Reading the interface of a minibinder against a polyketide cyclase

The starting design is a 90-residue minibinder that lays two helices against a polyketide cyclase from Pseudonocardia. All structures and binding changes here are computational predictions, not experimental observations.

Target: MPSSYRVHRVVDADPQTVWDLLTDAPAYPSWNPAVVSLGGRIAVGEKLAMVSVVAPDRTFTLTVDRLDAPRTMVWSGGLPLGLYRGVRTFTLAPLDGGRTDFTMAEVFGGPLAPLVGRFVPDMTDSFEQFGDAVAAAAVRG

Starting design: PTPHEKELKAARDQLEMYEQGYDGLTELRLLTFMPFIENVQKAAREGMTKEARETIAKIAFELGVLDILIAIAKILVKLAKEEVAEVEAQ

This is the structural model for those sequences.
């Protein structure tokens, strides 16, 4: 079970356009096949309710830890007391020609991570789907 | 927001965190229990090999650890509920 995942894409839209896509939580199902639903509001300290395509019977509660528009967004989730934690980081860097260097990475840690990992599906394909969806949706905007 | 509103939000956020932790640990315990039962049933049908004993023992230990963590989380939820109530009464 990987302790981290990463996807990278060059997106033919400027960082603000990608940012507006990424921060519209209710709209995620309309453009992102990796995400069944995303409830809540993307604002620092707020909670999100995510249902992923890899585990459609589970709702993951996430906290928005950081928003540095239009560059960096961080979500985290897991169990308290440091027992298990996943940290997902979105990074948008501007490129020439009004494009964006998009990266999404997630790191899992904590003493219960090996146990939790036995029940979490491999997310490699869903991360690739996420990256492809961002690249496609941002240019339609 | 006022100092009181900040204190109340912090108390409610902590309660929510512990409640979600309790729910998450309880679910993980249920998920861990299913392979425990499956391995015991398999060993009853096919024989208690050294490998089966080691697997069953490992899962039993994990269940014990989870039971302790769930008990701690339950106490933390109770204390967090009391803190919210105390702050609300100010």

On the binder's first helix, L28 rests against the target's L115, V116 and F119, while L31 and P35 also meet F119. The binder's M17 and L25 touch the target's loop residues P80 and L79. Its E16 lies against the target's K47, and its E27 forms a salt bridge with the target's R58.

On the second helix, L66 and E62 meet the target's L115, and L69 meets the target's L83 and L112. The target's R118 pairs with the binder's E62 but also has the like charge of the binder's K58 nearby. Each mutant is compared with the working design, the best so far, and all edits are to the binder.

Is Q to N at position 20 predicted to make this a weaker binder?

Result: Yes, much weaker. Q20, on the first helix, only grazes the target's K47 and T61, yet the mutant cannot be placed reliably on the target. Asparagine keeps the amide but is shorter and less suited to a helix, which may matter. The faint contacts alone do not explain so large a loss.

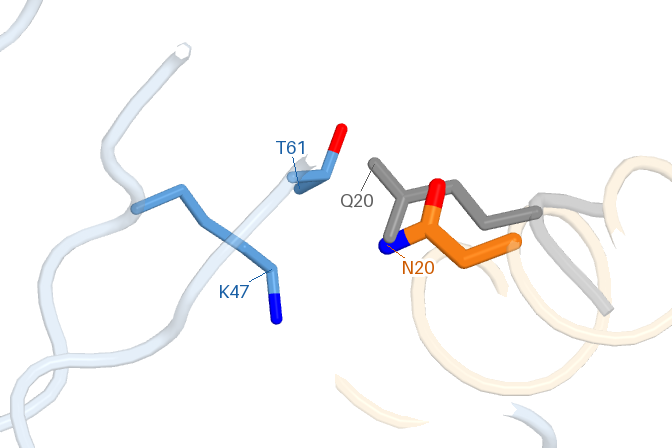
Q to N at position 20, laid onto the earlier pose near the target's K47 and T61, with the old side chain gray, the new one orange and target residues blue. Dashes in these pictures mark polar contacts in a single prediction; the text goes by what most predictions agree on, which may be fewer bonds.

Taken together, are L to Y at position 31, T to L at position 32 and L to M at position 76 predicted to be affinity-enhancing, affinity-reducing or affinity-neutral?

Result: Strongly affinity-reducing in the model, with no dependable pose. L31 sits against the target's F119, T32 brushes the target's L115 and F119, and L76 skims the target's L81. Larger side chains at 31 and 32 may crowd the target's helix, but no edit can be singled out.

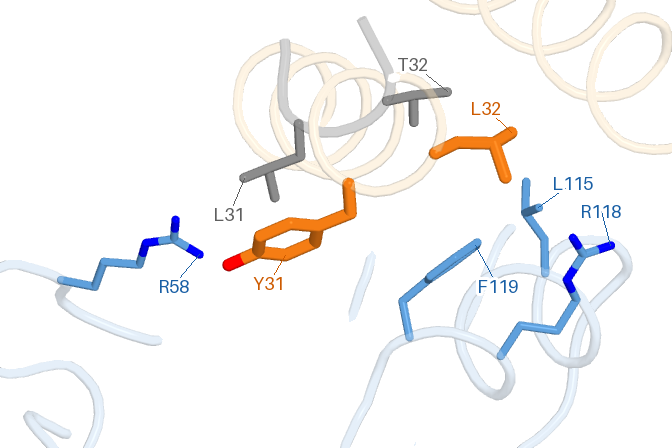
T to L at position 32 and L to Y at position 31, with the target's R58, L115, R118 and F119.

Do E to Y at position 16, G to I at position 24 and L to Q at position 66 compromise predicted binding?

Result: Yes, severely, and the pose becomes uncertain. The edits remove an acid beside the target's K47, add bulk where glycine lies just within reach of the target's L79, and make the contact with the target's L115 polar. Any of these could be costly.

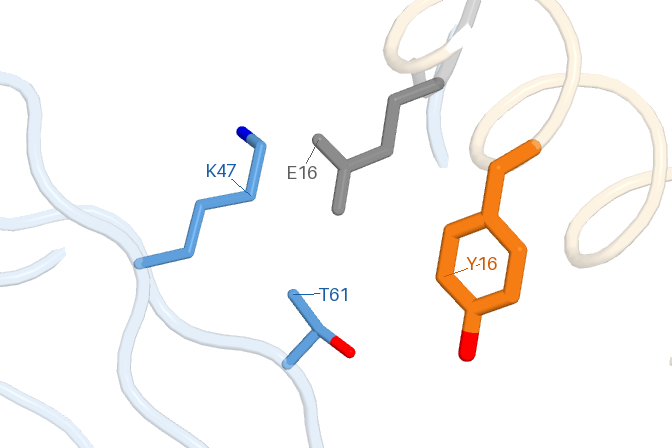
E to Y at position 16, with the target's K47 and T61.

Should we expect P to F at position 35 to boost binding?

Result: Yes, a large boost is predicted. Proline touches the target's F119, whereas phenylalanine lies against both F119 and R118. The longer reach probably helps, and replacing proline may also let the first helix form more regularly. F35 enters the working design.

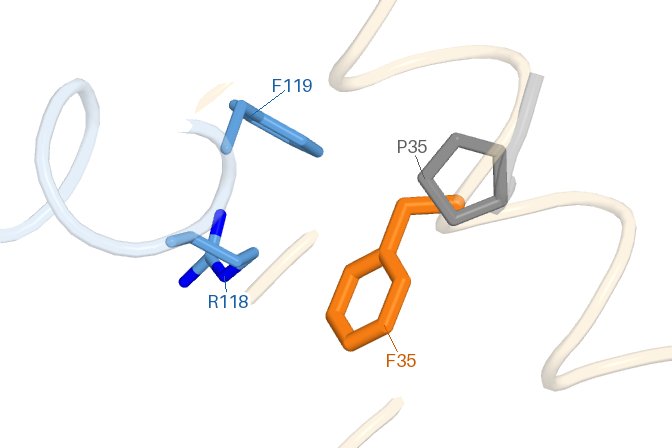
P to F at position 35, with the target's R118 and F119.

Do Q to E at position 14, F to E at position 35 and A to K at position 71 make for a weaker binder in the model?

Result: No, a stronger one is predicted. E35 keeps the contacts with the target's R118 and F119 and adds a salt bridge to R118, so an aromatic ring is evidently not required. Positions 14 and 71 make no lasting target contact before or after. The new bridge is the likeliest explanation, although it is not tested alone. All three edits are carried forward.

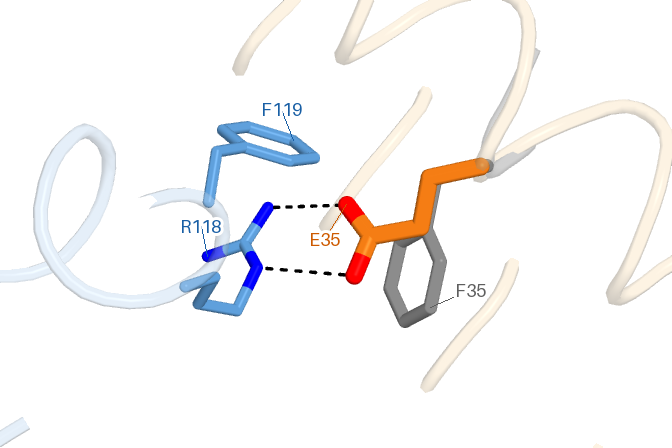
F to E at position 35, with the target's R118 and F119.

How should we categorise the predicted effect on affinity of E to Q at position 16, E to P at position 62 and L to M at position 76?

Result: Sharply affinity-reducing, as modelled. In the working design, E16 now forms a salt bridge with the target's K47, and Q16 keeps only the touch. P62 meets the target's L115 but gives up the bridge to R118, and proline may distort the second helix. M76 loses a faint contact with the target's L81. The binder's K58 is no longer close to R118, but any relief from repulsion seems outweighed.

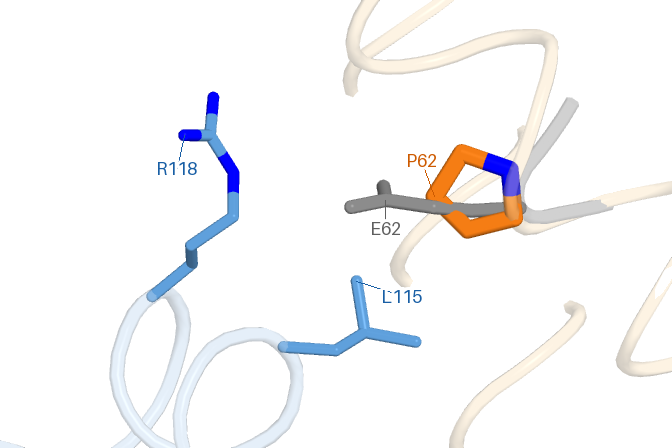
E to P at position 62, with the target's L115 and R118.

Relative to the working design, do E to W at position 27, E to W at position 35 and K to V at position 58 compromise modelled binding?

Result: Yes, heavily. W27 still lies against the target's R58, and W35 against its R118 and F119, but neither can form a salt bridge. V58 removes the like charge near R118 and makes no steady contact, while the binder's M17 loses the target's P80. The lost charge pairs are a plausible cause, though the edits are not separated.

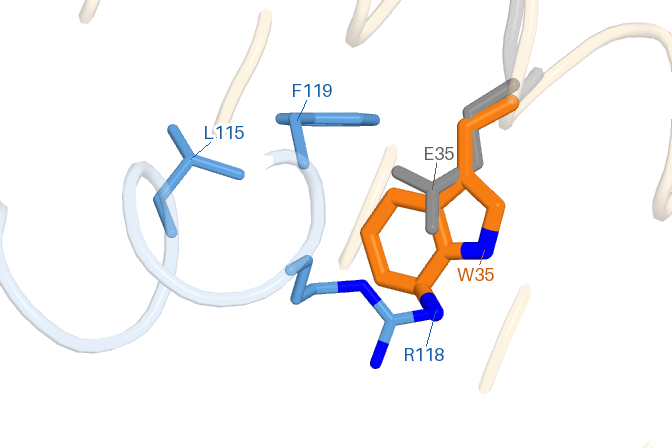
E to W at position 35, with the target's L115, R118 and F119.

Is a boost likely from K to I at position 6, Q to K at position 41 and E to R at position 83?

Result: No, expect essentially no change. Binder positions 6 and 41 on the first helix and 83 on the second have no consistent contact with the target in either form. Even a charge reversal appears tolerated there. The working design stays as it is.

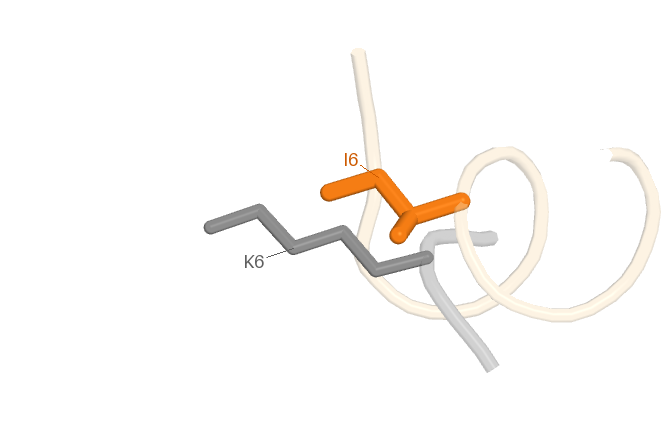
K to I at position 6, with no target residue close enough to draw.

Does Q to K at position 41, on its own, weaken predicted binding?

Result: No, predicted binding is about the same. Neither side chain engages the target, so the added positive charge has no evident partner. This argues against a large effect being masked in the previous mutant. The edit is not kept.

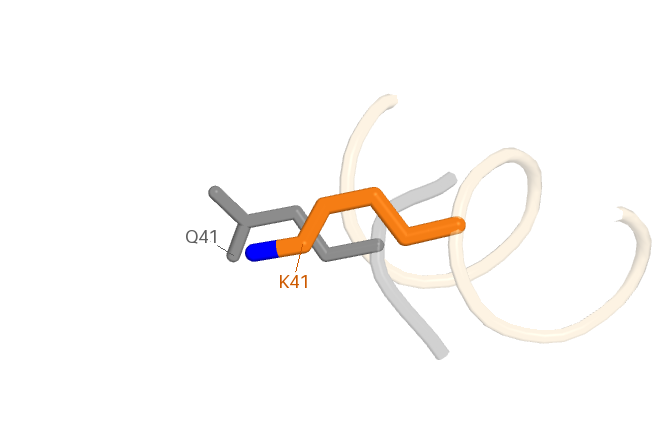
Q to K at position 41, with no target residue near enough to show.

Would the model class E to S at position 27, L to V at position 31 and L to F at position 66 as enhancing, reducing or neutral for affinity?

Result: Strongly affinity-reducing by prediction, with no trustworthy placement. Serine cannot replace the salt bridge to the target's R58. Valine offers less reach toward the target's F119, and phenylalanine needs more room beside its L115. Keeping those positions hydrophobic is not enough to save this combination.

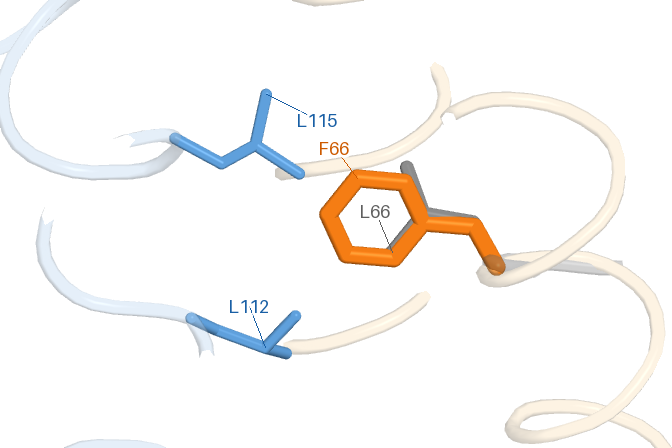
L to F at position 66, laid onto the earlier pose beside the target's L112 and L115.

Is A to S at position 80 predicted to compromise binding?

Result: No, the mutant roughly matches the working design in the model. This second-helix position makes no sustained target contact with or without the hydroxyl, which fits the lack of change. Alanine stays.

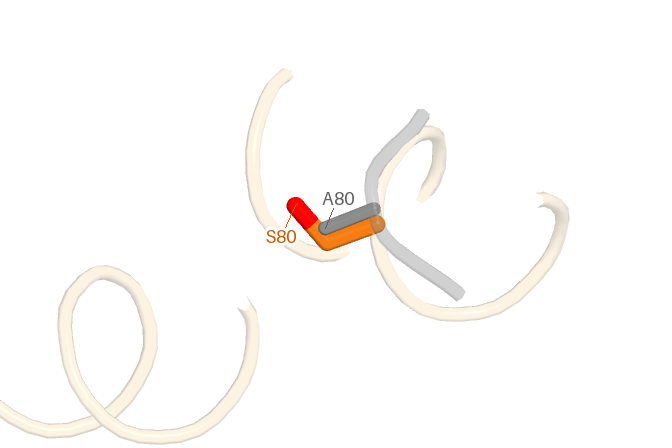
A to S at position 80, with no target residue within drawing range.

Should we expect better binding from E to W at position 16, E to I at position 27 and L to I at position 66?

Result: No, expect a steep decline, and the mutant finds no convincing pose. Hydrophobic side chains replace the acids that pair with the target's K47 and R58. Isoleucine at 66 also branches closer to the backbone than leucine and may fit the target's L115 differently. Their separate contributions are unknown.

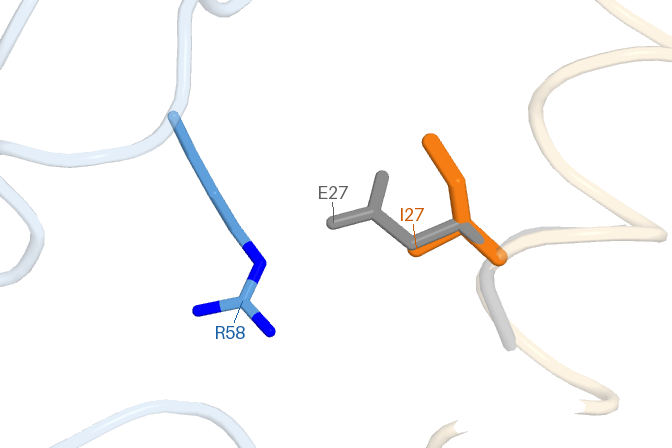
E to I at position 27, laid onto the earlier pose near the target's R58.

Does Y to H at position 22 give a weaker binder, as computed?

Result: No, computed binding is nearly unchanged. Position 22 lies among interface residues along the first helix, but neither ring makes steady contact with the target. Being close in sequence does not put a side chain in the interface. Tyrosine remains.

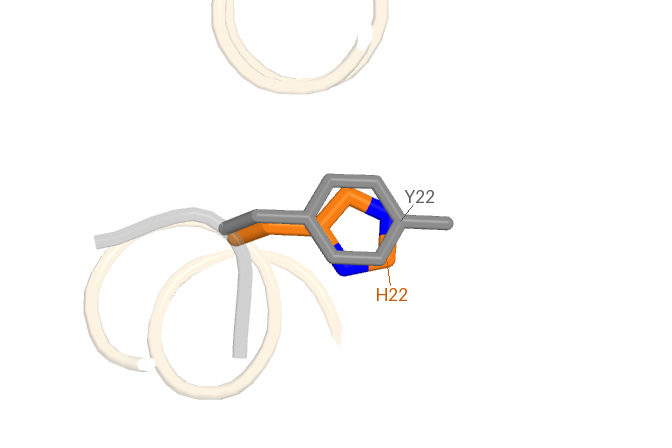
Y to H at position 22, with no target residue close enough to appear.

Which category of predicted affinity change fits E to Q at position 16, L to F at position 31 and L to M at position 66?

Result: Affinity-reducing by a wide predicted margin, with the placement left in doubt. The edits look conservative, but together they remove the charge facing the target's K47 and reshape the contacts with its F119 and L115. This suggests that charge, shape or both matter here.

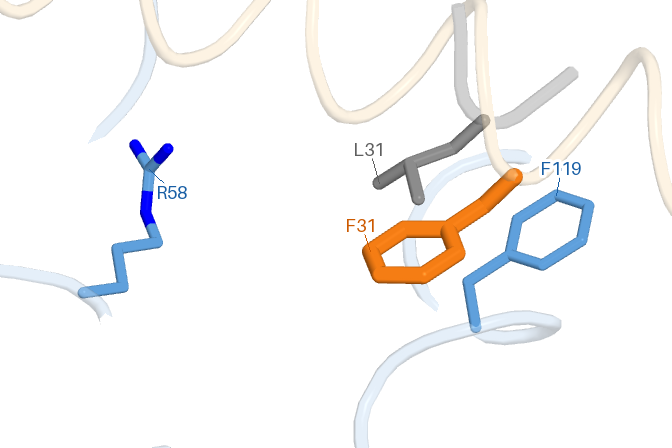
L to F at position 31, with the target's R58 and F119.

Does E to R at position 83 alone compromise predicted binding?

Result: No, it is predicted to be about level with the working design. Neither residue holds a contact with the target, consistent with the earlier mutant containing this charge reversal. It is not adopted.

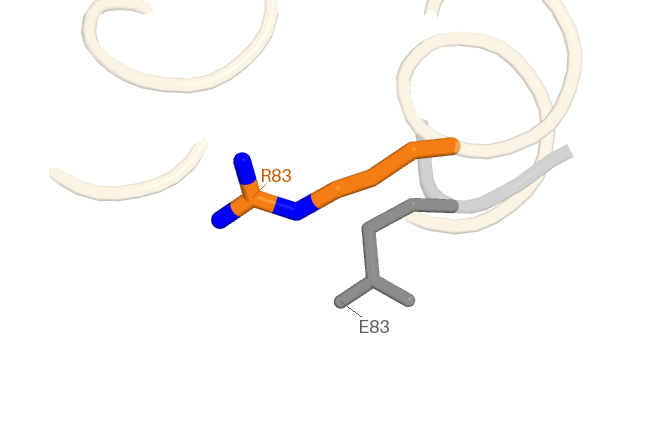
E to R at position 83, with no target residue near enough to draw.

Are Q to I at position 20, L to N at position 28 and L to F at position 66 likely to boost binding?

Result: No, a large decline is expected, and no reliable pose emerges. In the working design, Q20 rests on the target's T61, L28 on its L115, V116 and F119, and L66 on its L115. Placing a polar asparagine against that hydrophobic patch is a likely liability, but the other edits may contribute too.

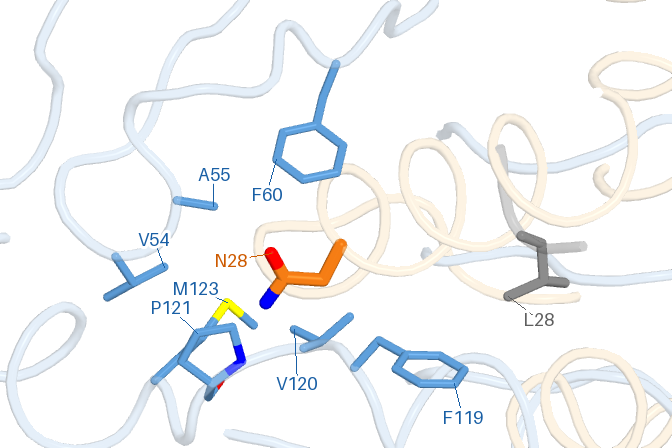
L to N at position 28, laid onto the earlier pose among target residues including F60, F119, V120 and M123.

The best design overall differs from the start by Q to E at position 14, P to E at position 35 and A to K at position 71. It is predicted to bind far better than the start, with a confidently modelled interface.

Final design: PTPHEKELKAARDELEMYEQGYDGLTELRLLTFMEFIENVQKAAREGMTKEARETIAKIAFELGVLDILIKIAKILVKLAKEEVAEVEAQ

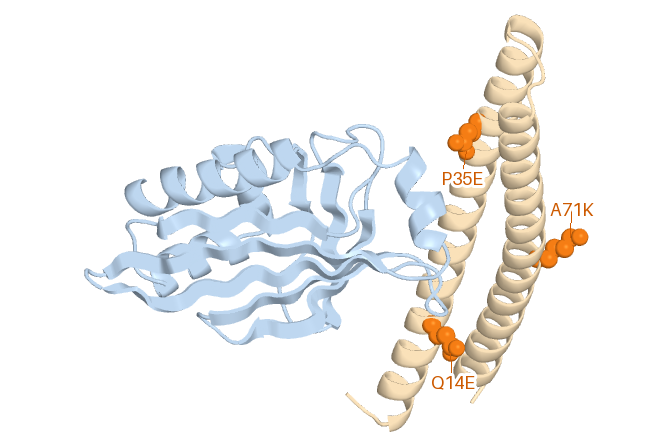
The final complex, with the target pale blue, the binder pale orange and side chains that differ from the start as orange spheres.

What, then, does this target want? The predictions favor a hydrophobic center, with binder leucines at 28, 31 and 66 covering the target's L115, V116 and F119. The binder's L25 and L69 extend that surface over the target's L79, L83 and L112, and its M17 and Y18 rest on the target's P80.

Around this center, the predictions favor acids facing the target's basic residues: the binder's E16 for K47, E27 for R58, and E35 and E62 for R118. Position 35 gives the clearest gain, with phenylalanine preferred to proline, and glutamate, alongside two edits outside the interface, better still. Glutamine is favored at 20, beside the target's T61, where even asparagine is predicted to be very costly.

The predictions argue against giving up those salt bridges, putting proline at 62, or changing the shape or polarity of the leucines at 28, 31 and 66, although this evidence comes from combined edits. The changes tried at binder positions 6, 22, 41, 80 and 83 make little predicted difference.